The target is an HTH araC/xylS-type domain-containing protein from Leptolyngbyaceae.

Target sequence, possibly one domain of the protein: MQSSLNHIHEALDADLKLADLAAIAGLSPFHLSHQFKQAMGVALYQYVLQQRVERAKQLLQQTNHAIVEIALLCGFNSHSHLSKQFRQATGTTPSAYRAIVQ

Starting nanobody, numbered sequentially along the chain: EVQLVESGGGLVQPGGSLRLSCTASGMIFVSLQMGWYRQAPGNQRELAATIALFGIIKYADSVKGRFTISRDKNTVYLQMNSLKPEDTAVYYCHLIVLTLTLSLRRYWGQGTQVTVSS

Predicted complex (target, then binder):
Amino acid sequence: MQSSLNHIHEALDADLKLADLAAIAGLSPFHLSHQFKQAMGVALYQYVLQQRVERAKQLLQQTNHAIVEIALLCGFNSHSHLSKQFRQATGTTPSAYRAIVQ
Amino acid sequence: EVQLVESGGGLVQPGGSLRLSCTASGMIFVSLQMGWYRQAPGNQRELAATIALFGIIKYADSVKGRFTISRDKNTVYLQMNSLKPEDTAVYYCHLIVLTLTLSLRRYWGQGTQVTVSS
């Protein structure tokens, strides 16, 4: 239930940004999202979240930035948002991950 | 920071051909559009050709059929055939990227001169 509500919010944000991307690409928002899913195998917004987590891993290894700062630099809404997505992707928290890779 | 490196300009006779290239380097999440704009002396910068995500292409009417844009990863090419004196301009590489924070950023090359004269 909680993940479905979060998905709905993320989808609405993606739809707003999707219109801007679609205009640049010369496509409707529907066609852009369809073509992206076909080409990449995942929805655009899911791909964005995956790449944000990968960037967060790099910053956790390479810097001593606070977790909240890393969240904002990667485009997450909050420390909690990063931590939730990071755990879903990696199985651990940002701080635990940092302890291992540093 | 993204850098664009352009090459391929020069002097050519009417009817001749040139191939421009532009390579984007740096931290790039998603390249939404690449292409060229051109500016002749005394004119505003205008679109010549663009290639967007998934291969959607636009050409200015004045170059359609003579110019061909193509893309290989972060490098975009403009093959210019049947060149005319009115194609004389500075050609600027243009890149639009999506950042991880879902912002759009635009980058311009330094420009490369194309001169078509007899």

Every structure and binding outcome here is computed, and none has been measured.

The first design changes the binder's F to L at position 29, F to Q at position 54 and L to F at position 98. F29, in CDR1, lies against the target's Y47, V48 and Q51; F54, in CDR2, against its L27, L32, Q35 and F36; and L98, in CDR3, against its L21. After these substitutions, the binder is predicted to hold on far more loosely than its parent, the best design so far. It has no reliable placement on the target. Putting a polar glutamine into a mostly hydrophobic patch could be responsible, but the three changes cannot be separated here.

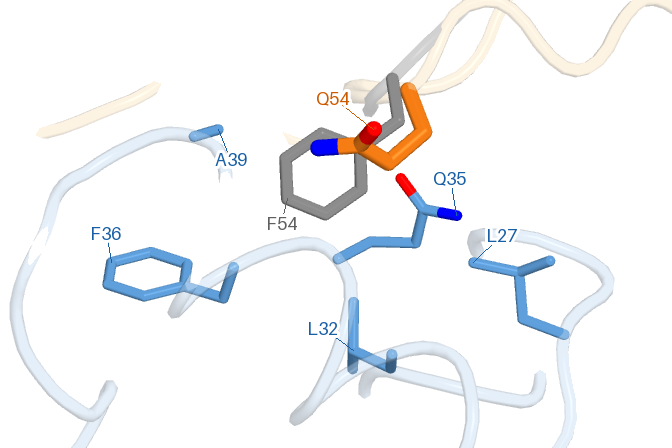
F to Q at position 54, overlaid on the parent's pose, with the old side chain gray, the new one orange and target L27, L32, Q35, F36 and A39 blue. Dashes in these pictures mark polar contacts in a single prediction; the text follows the consensus of the predictions, so the two can differ.

The next design changes only F to V at position 54, replacing the ring that meets target L27, L32, Q35 and F36. If you make this substitution, predicted binding goes down sharply. The binder again finds no dependable position. Valine is hydrophobic but short, so the patch probably needs the reach and flat face of phenylalanine too.

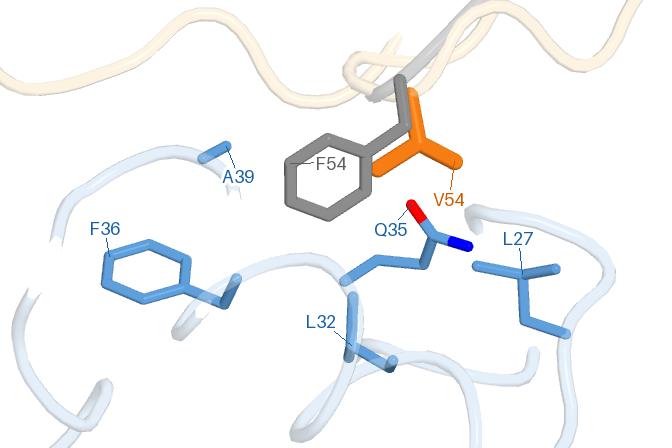
V at position 54, overlaid on the parent's pose beside target L27, L32, Q35, F36 and A39.

Now F to L at position 29 is tested alone, where the ring rests against target Y47, V48 and Q51. The prediction: a better binder, which becomes the parent. Leucine keeps the same partners while the pose shifts. Binder I56 gains target G26 and binder L104 gains target L21, while binder T101 and L102 lose their nonpolar contacts with target G75 and K17, respectively. A smaller, more flexible hydrophobic side chain may let the binder settle more comfortably against this helix.

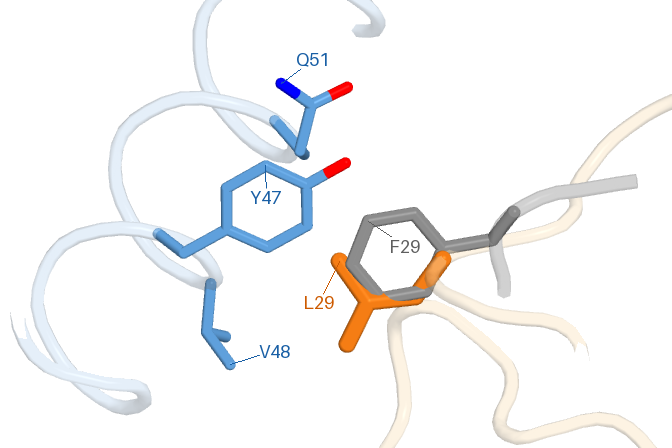
F to L at position 29, with target Y47, V48 and Q51.

Nearby in CDR1, M to E at position 27 replaces a methionine that only grazes target R55 and L73. This variant is one to drop, with much worse predicted binding. No trustworthy complex emerges. A salt bridge to R55 might look attractive, but burying a charge near L73 could be costly, or methionine may support the shape of its own loop. Its faint contacts do not explain so large a loss.

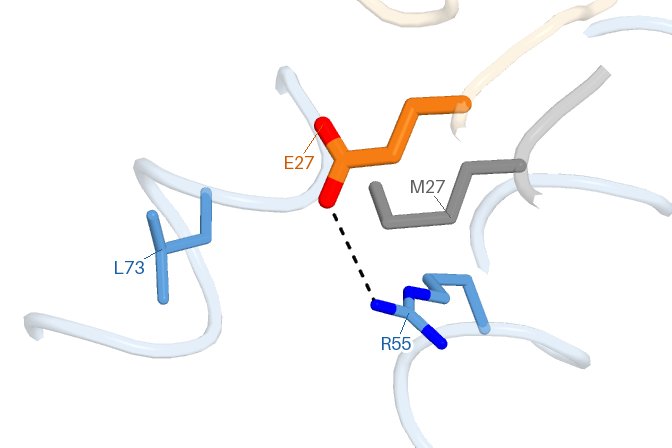
M to E at position 27, with target R55 and L73.

In CDR3, L to V at position 100 alters a residue that lies along target Q51 and R55 and hydrogen-bonds through its backbone to R52. With valine, the modelled association seems to deteriorate severely. The binder's placement becomes uncertain. Glutamine and arginine have nonpolar stems that leucine can lean on, and valine may be too short to reach them, or its branching next to the backbone may disturb the loop.

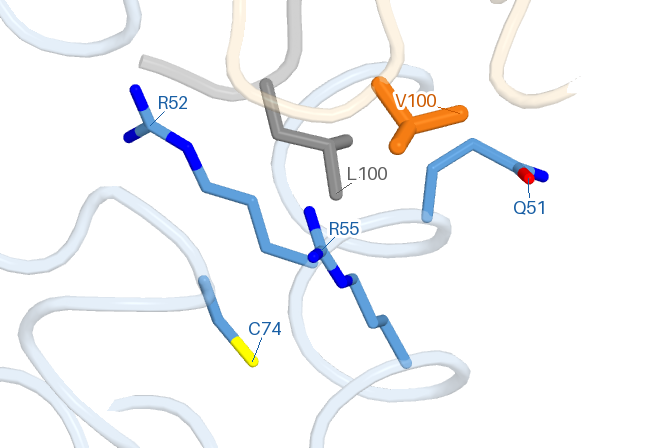
L to V at position 100, with target Q51, R52, R55 and C74.

Two residues along, L to W at position 102 replaces a leucine that touches target V48. After this substitution, the binder is expected to hold on more tightly than the parent does, and the change is carried forward. Tryptophan contacts target L16, L21, L44, Y45 and V48 and hydrogen-bonds to the backbone of L16. Binder V30 gains target Y47 and binder T101 regains G75, though binder F54 loses target L27. The large indole probably fills a hydrophobic pocket that leucine left partly empty, and its ring NH offers a donor that leucine's side chain lacks.

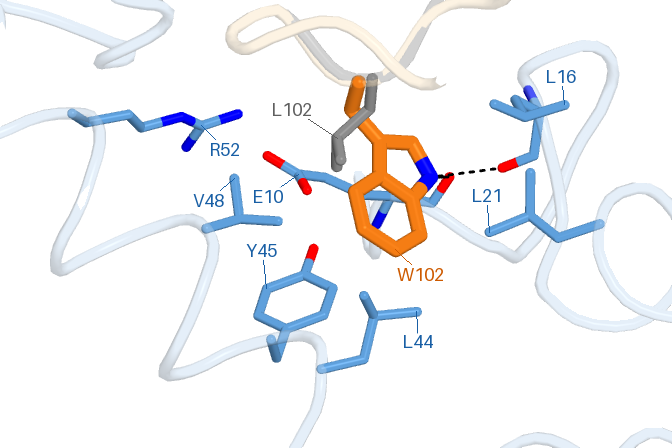
L to W at position 102, with target residues including L16, L21, L44, Y45 and V48.

Q to S at position 33 shortens a CDR1 residue that hydrogen-bonds to the backbone of target I24. If you make this substitution, computed binding goes down. Serine only brushes I24, and the bond is gone. Both side chains are polar, but apparently serine lacks the length to bridge the gap.

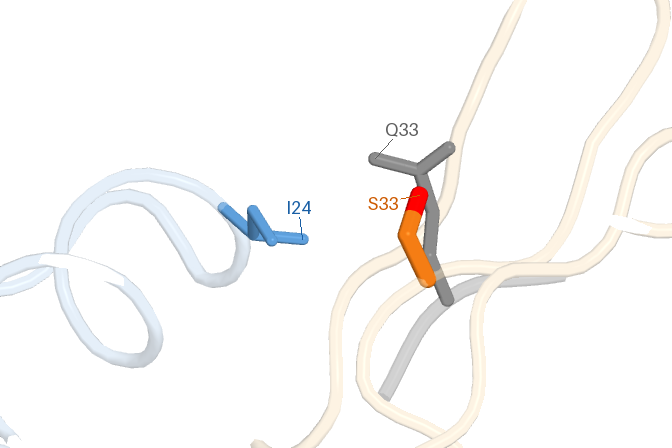
Q to S at position 33, with target I24.

The next design has F to T at position 54, where the ring now contacts target L32, Q35, F36 and A39. The prediction: a far worse binder. It has no well-defined place on the target. Threonine is about as small as valine and adds a hydroxyl, so it probably leaves much of this greasy surface uncovered.

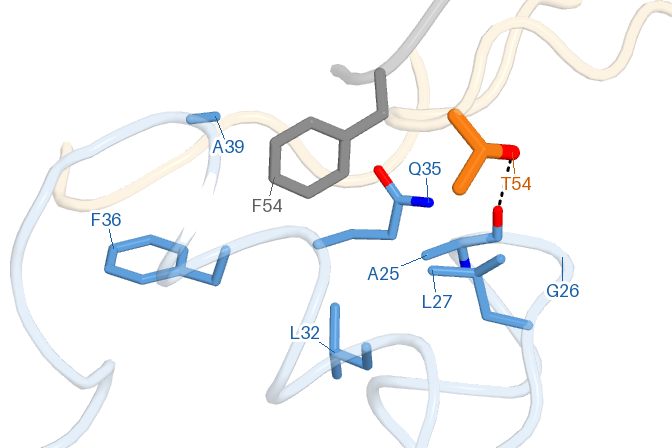
F to T at position 54, with target residues including L27, L32, Q35, F36 and A39.

Another design combines L to I at position 29, L to A at position 53 and L to Y at position 104. Binder L29 meets target Y47, V48 and Q51, L53 skims target L32 and F36, and L104 rests on target L16 and I24. This variant is set aside, as it is predicted to bind worse. Isoleucine retains only Q51, alanine just grazes target A25 and L27, and tyrosine trades L16 for L21 while keeping I24. Binder W102 gains target A14 but loses its hydrogen bond to L16, and binder L32 and T101 lose target L21 and G75, respectively. The thinner contact at position 29 and the missing bond are plausible causes, though no single substitution can be blamed.

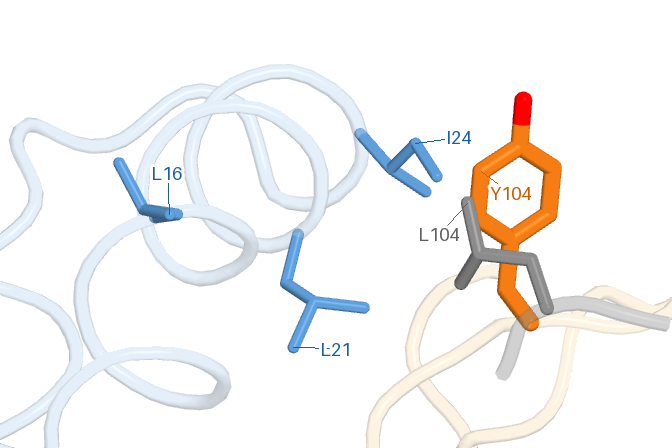
L to Y at position 104, with target L16, L21 and I24.

Next come L to F at position 53, F to Y at position 54 and L to R at position 98. Binder L53 lightly touches target L32 and F36, F54 covers those residues along with Q35 and A39, and L98 sits against target L21. With all three substitutions, the predicted association seems to deteriorate greatly. No convincing arrangement is found. Extra bulk, a new hydroxyl and a charge beside a leucine could each unsettle a hydrophobic interface.

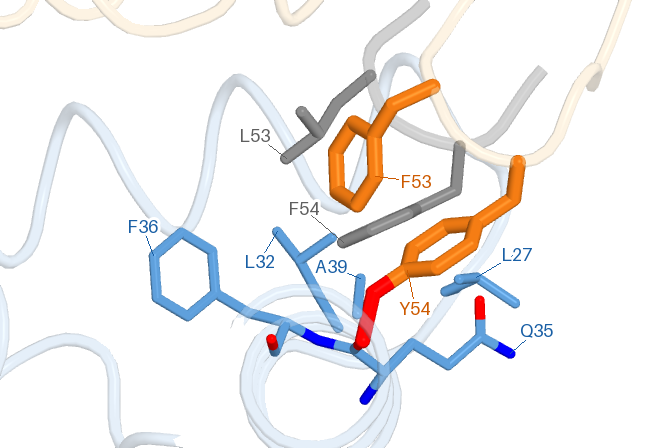
L to F at position 53 and F to Y at position 54, with target L27, L32, Q35, F36 and A39.

F to Y at position 54 is then made alone, adding just a hydroxyl to the ring that lies against target L32, Q35, F36 and A39. After this substitution, the binder is predicted to hold on much more loosely than the parent does. Its position is again unresolved, so this change could by itself account for the previous result. The hydroxyl may lack room or a hydrogen-bond partner. Together with the smaller replacements, it suggests a site closely matched to phenylalanine.

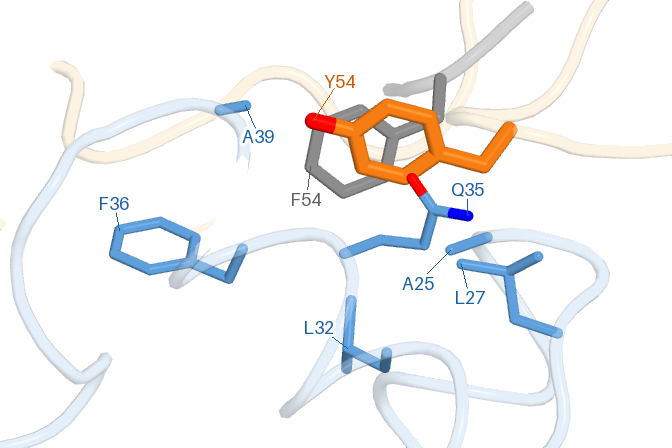
F to Y at position 54, with target residues including L27, L32, Q35, F36 and A39.

The following design has L to S at position 29, V to F at position 30 and F to G at position 54. Binder L29 touches target Y47, V48 and Q51, V30 also touches Y47, and F54 occupies the patch around target F36. If you make these substitutions, expected binding falls steeply. The model cannot settle on a complex. Stripping hydrophobic side chains from two contact sites is a likely cause, and the effect of phenylalanine at position 30 remains unknown.

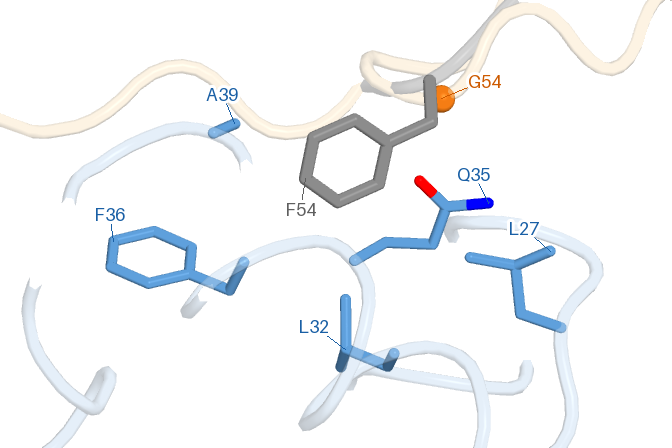
G at position 54, overlaid on the parent's pose beside target L27, L32, Q35, F36 and A39.

L to H at position 29 puts an imidazole where leucine meets target Y47, V48 and Q51. The computed result: a much worse binder. There is no reliable pose to inspect. Phenylalanine was accommodated here, so polarity is a likelier problem than the ring itself: histidine's nitrogens would have to give up water to lie against V48 and Y47.

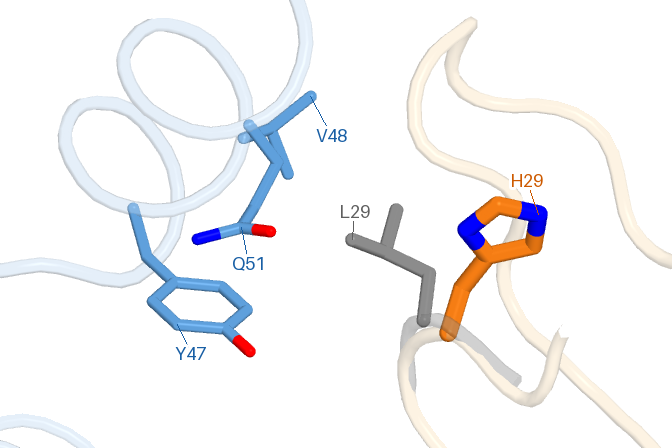
H at position 29, overlaid on the parent's pose beside target Y47, V48 and Q51.

L to W at position 100 enlarges a residue that contacts target Q51, R52, R55 and C74, with a backbone hydrogen bond to R52. This variant is dropped for weaker predicted binding. Tryptophan keeps Q51, R52, R55 and the bond but loses C74, while binder L29 loses target Y47 and binder T101 loses G75. The bulky ring may nudge neighbouring parts of the binder away from the target.

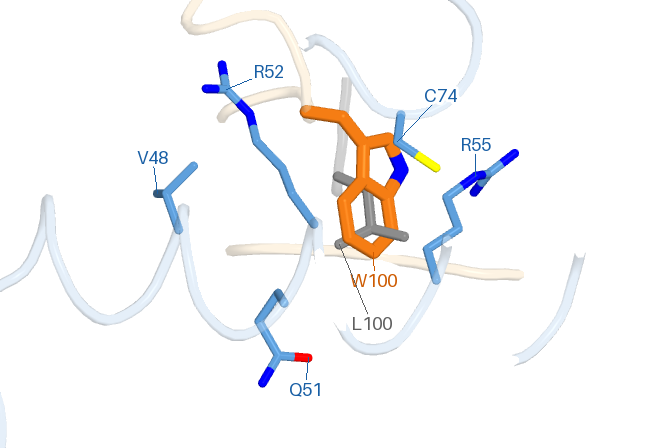
L to W at position 100, with target V48, Q51, R52, R55 and C74.

The next design combines L to I at position 53, I to T at position 56 and T to R at position 101. Binder L53 grazes target L32 and F36, I56 lies against target L27, and T101 against target G75. With these substitutions, the modelled association seems to improve, and all three pass into the new parent. Isoleucine only skims target A25. Threonine hydrogen-bonds to the backbone of A25 and touches G26, and arginine hydrogen-bonds to the backbone of target L72. Binder F54 regains target L27, while binder L32 loses target L21. A25 and L72 lie near helix ends, where backbone carbonyls are often free to accept a bond. The new bonds may explain the gain, but none of the substitutions is isolated.

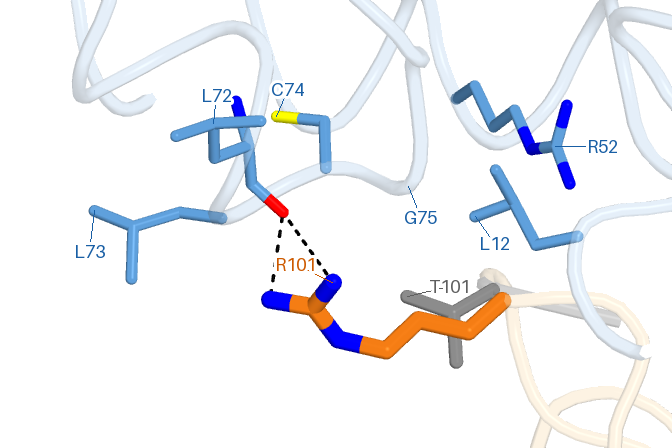
T to R at position 101, with target residues including L72, L73, C74 and G75.

In CDR2, A to F at position 52 replaces a methyl group that sits against target A25. After this substitution, the binder is expected to hold on far more loosely than the parent does. The ring touches both A25 and G26, but binder T56 loses its bond to A25 and its contact with G26, and binder L104 loses target I24. The binder appears to approach so closely here that a large side chain displaces its neighbours.

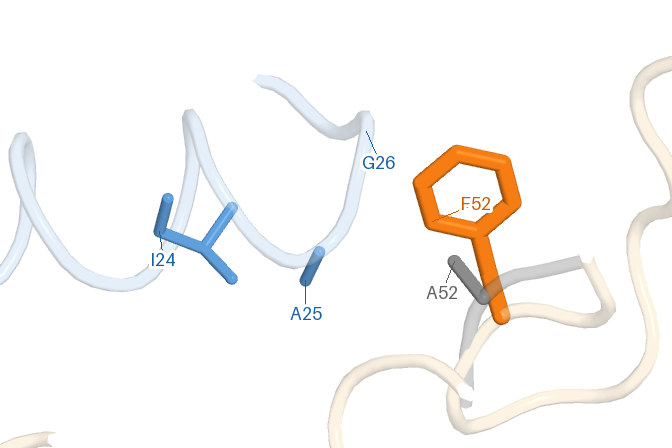
A to F at position 52, with target I24, A25 and G26.

Another design brings together L to I at position 32, F to V at position 54 and L to A at position 100. Binder L32 touches target I24, F54 spans target L27, L32, Q35, F36 and A39, and L100 lies along target Q51, R52 and R55. If you make these substitutions, predicted binding goes down a long way. No credible placement remains. Valine at position 54 and a shorter side chain at position 100 were each costly in earlier parents, so this says little about isoleucine at position 32.

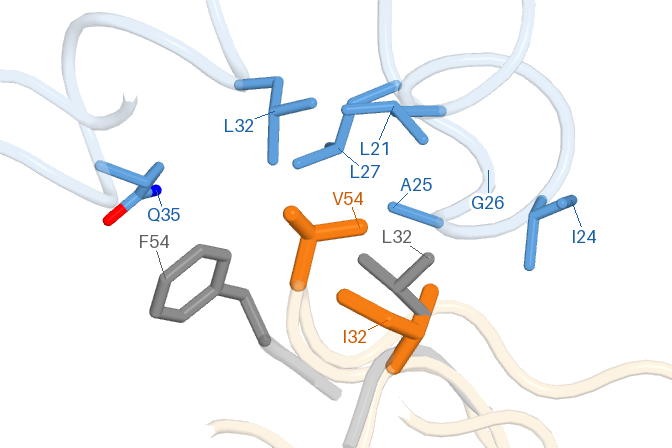
L to I at position 32 and F to V at position 54, overlaid on the parent's pose near target residues including I24, L27, L32 and Q35.

I to T at position 53 changes a residue that makes only glancing contact with target A25. The prediction: a worse binder. Threonine has no consistent contact with the target, binder T56 loses its bond to A25, and binder W102 loses target Y45. A larger hydrophobic residue here may help hold CDR2 in shape, although the contacts do not establish this.

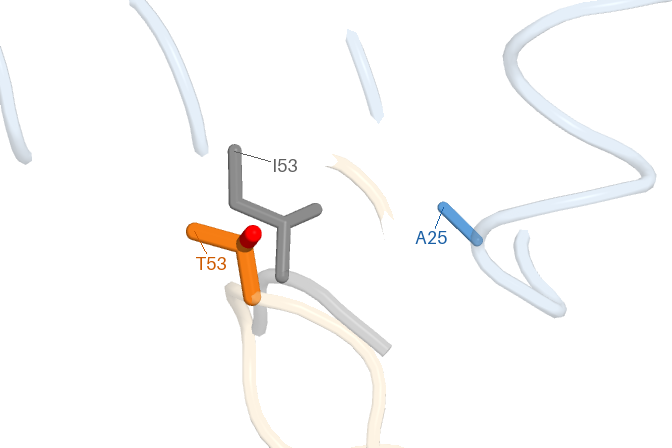
I to T at position 53, with target A25.

L to F at position 100 replaces the leucine that lies along target Q51, R52 and R55 and bonds through its backbone to R52. This variant is passed over, with poorer predicted binding. Phenylalanine preserves those interactions and binder W102 gains target D13, but W102 loses Y45 and binder L98 loses target L44. As with tryptophan, a ring seems to fit here at the expense of contacts elsewhere.

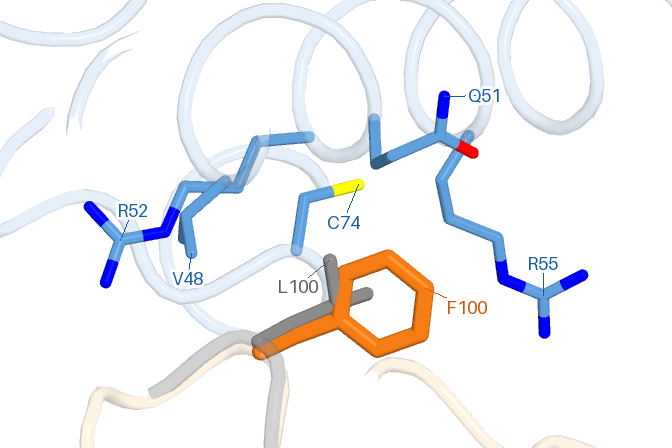
L to F at position 100, with target V48, Q51, R52, R55 and C74.

The best design overall carries F to L at position 29, L to I at position 53, I to T at position 56, T to R at position 101 and L to W at position 102. It is predicted to bind far better than the starting nanobody, with a confidently modelled interface.

Final sequence: EVQLVESGGGLVQPGGSLRLSCTASGMILVSLQMGWYRQAPGNQRELAATIAIFGTIKYADSVKGRFTISRDKNTVYLQMNSLKPEDTAVYYCHLIVLTLRWSLRRYWGQGTQVTVSS

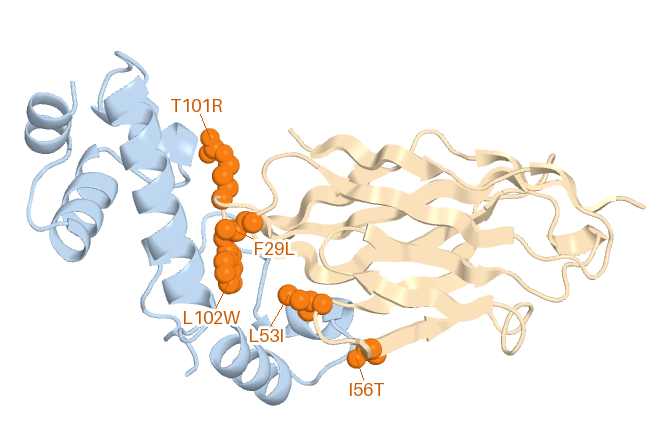
The final complex, with the target pale blue, the binder pale orange and the side chains that differ from the start shown as orange spheres.

For this target, the predictions favor hydrophobic side chains of closely matched size. The binder does best with phenylalanine at position 54 against target L27, L32, Q35, F36 and A39, and tryptophan at position 102 among target L16, L21, L44, Y45 and V48. Leucine is preferred at position 29, against target Y47, V48 and Q51, and at position 100, along target Q51, R52 and R55. Binder L32, I96, L98 and L104 add nonpolar cover around target L21 and I24, though none was varied alone.

The favored polar contacts mostly reach the target's backbone: binder Q33 to I24, W102 to L16, T56 to A25 and R101 to L72, with the last two supported only as part of a combined change. The predictions argue against smaller or more polar residues at position 54, histidine at 29, shortening at 33, bulk at 52, and either valine or an aromatic ring at 100. They also discourage glutamate at 27 and threonine at 53, where hydrophobic residues seem to matter despite making little contact with the target.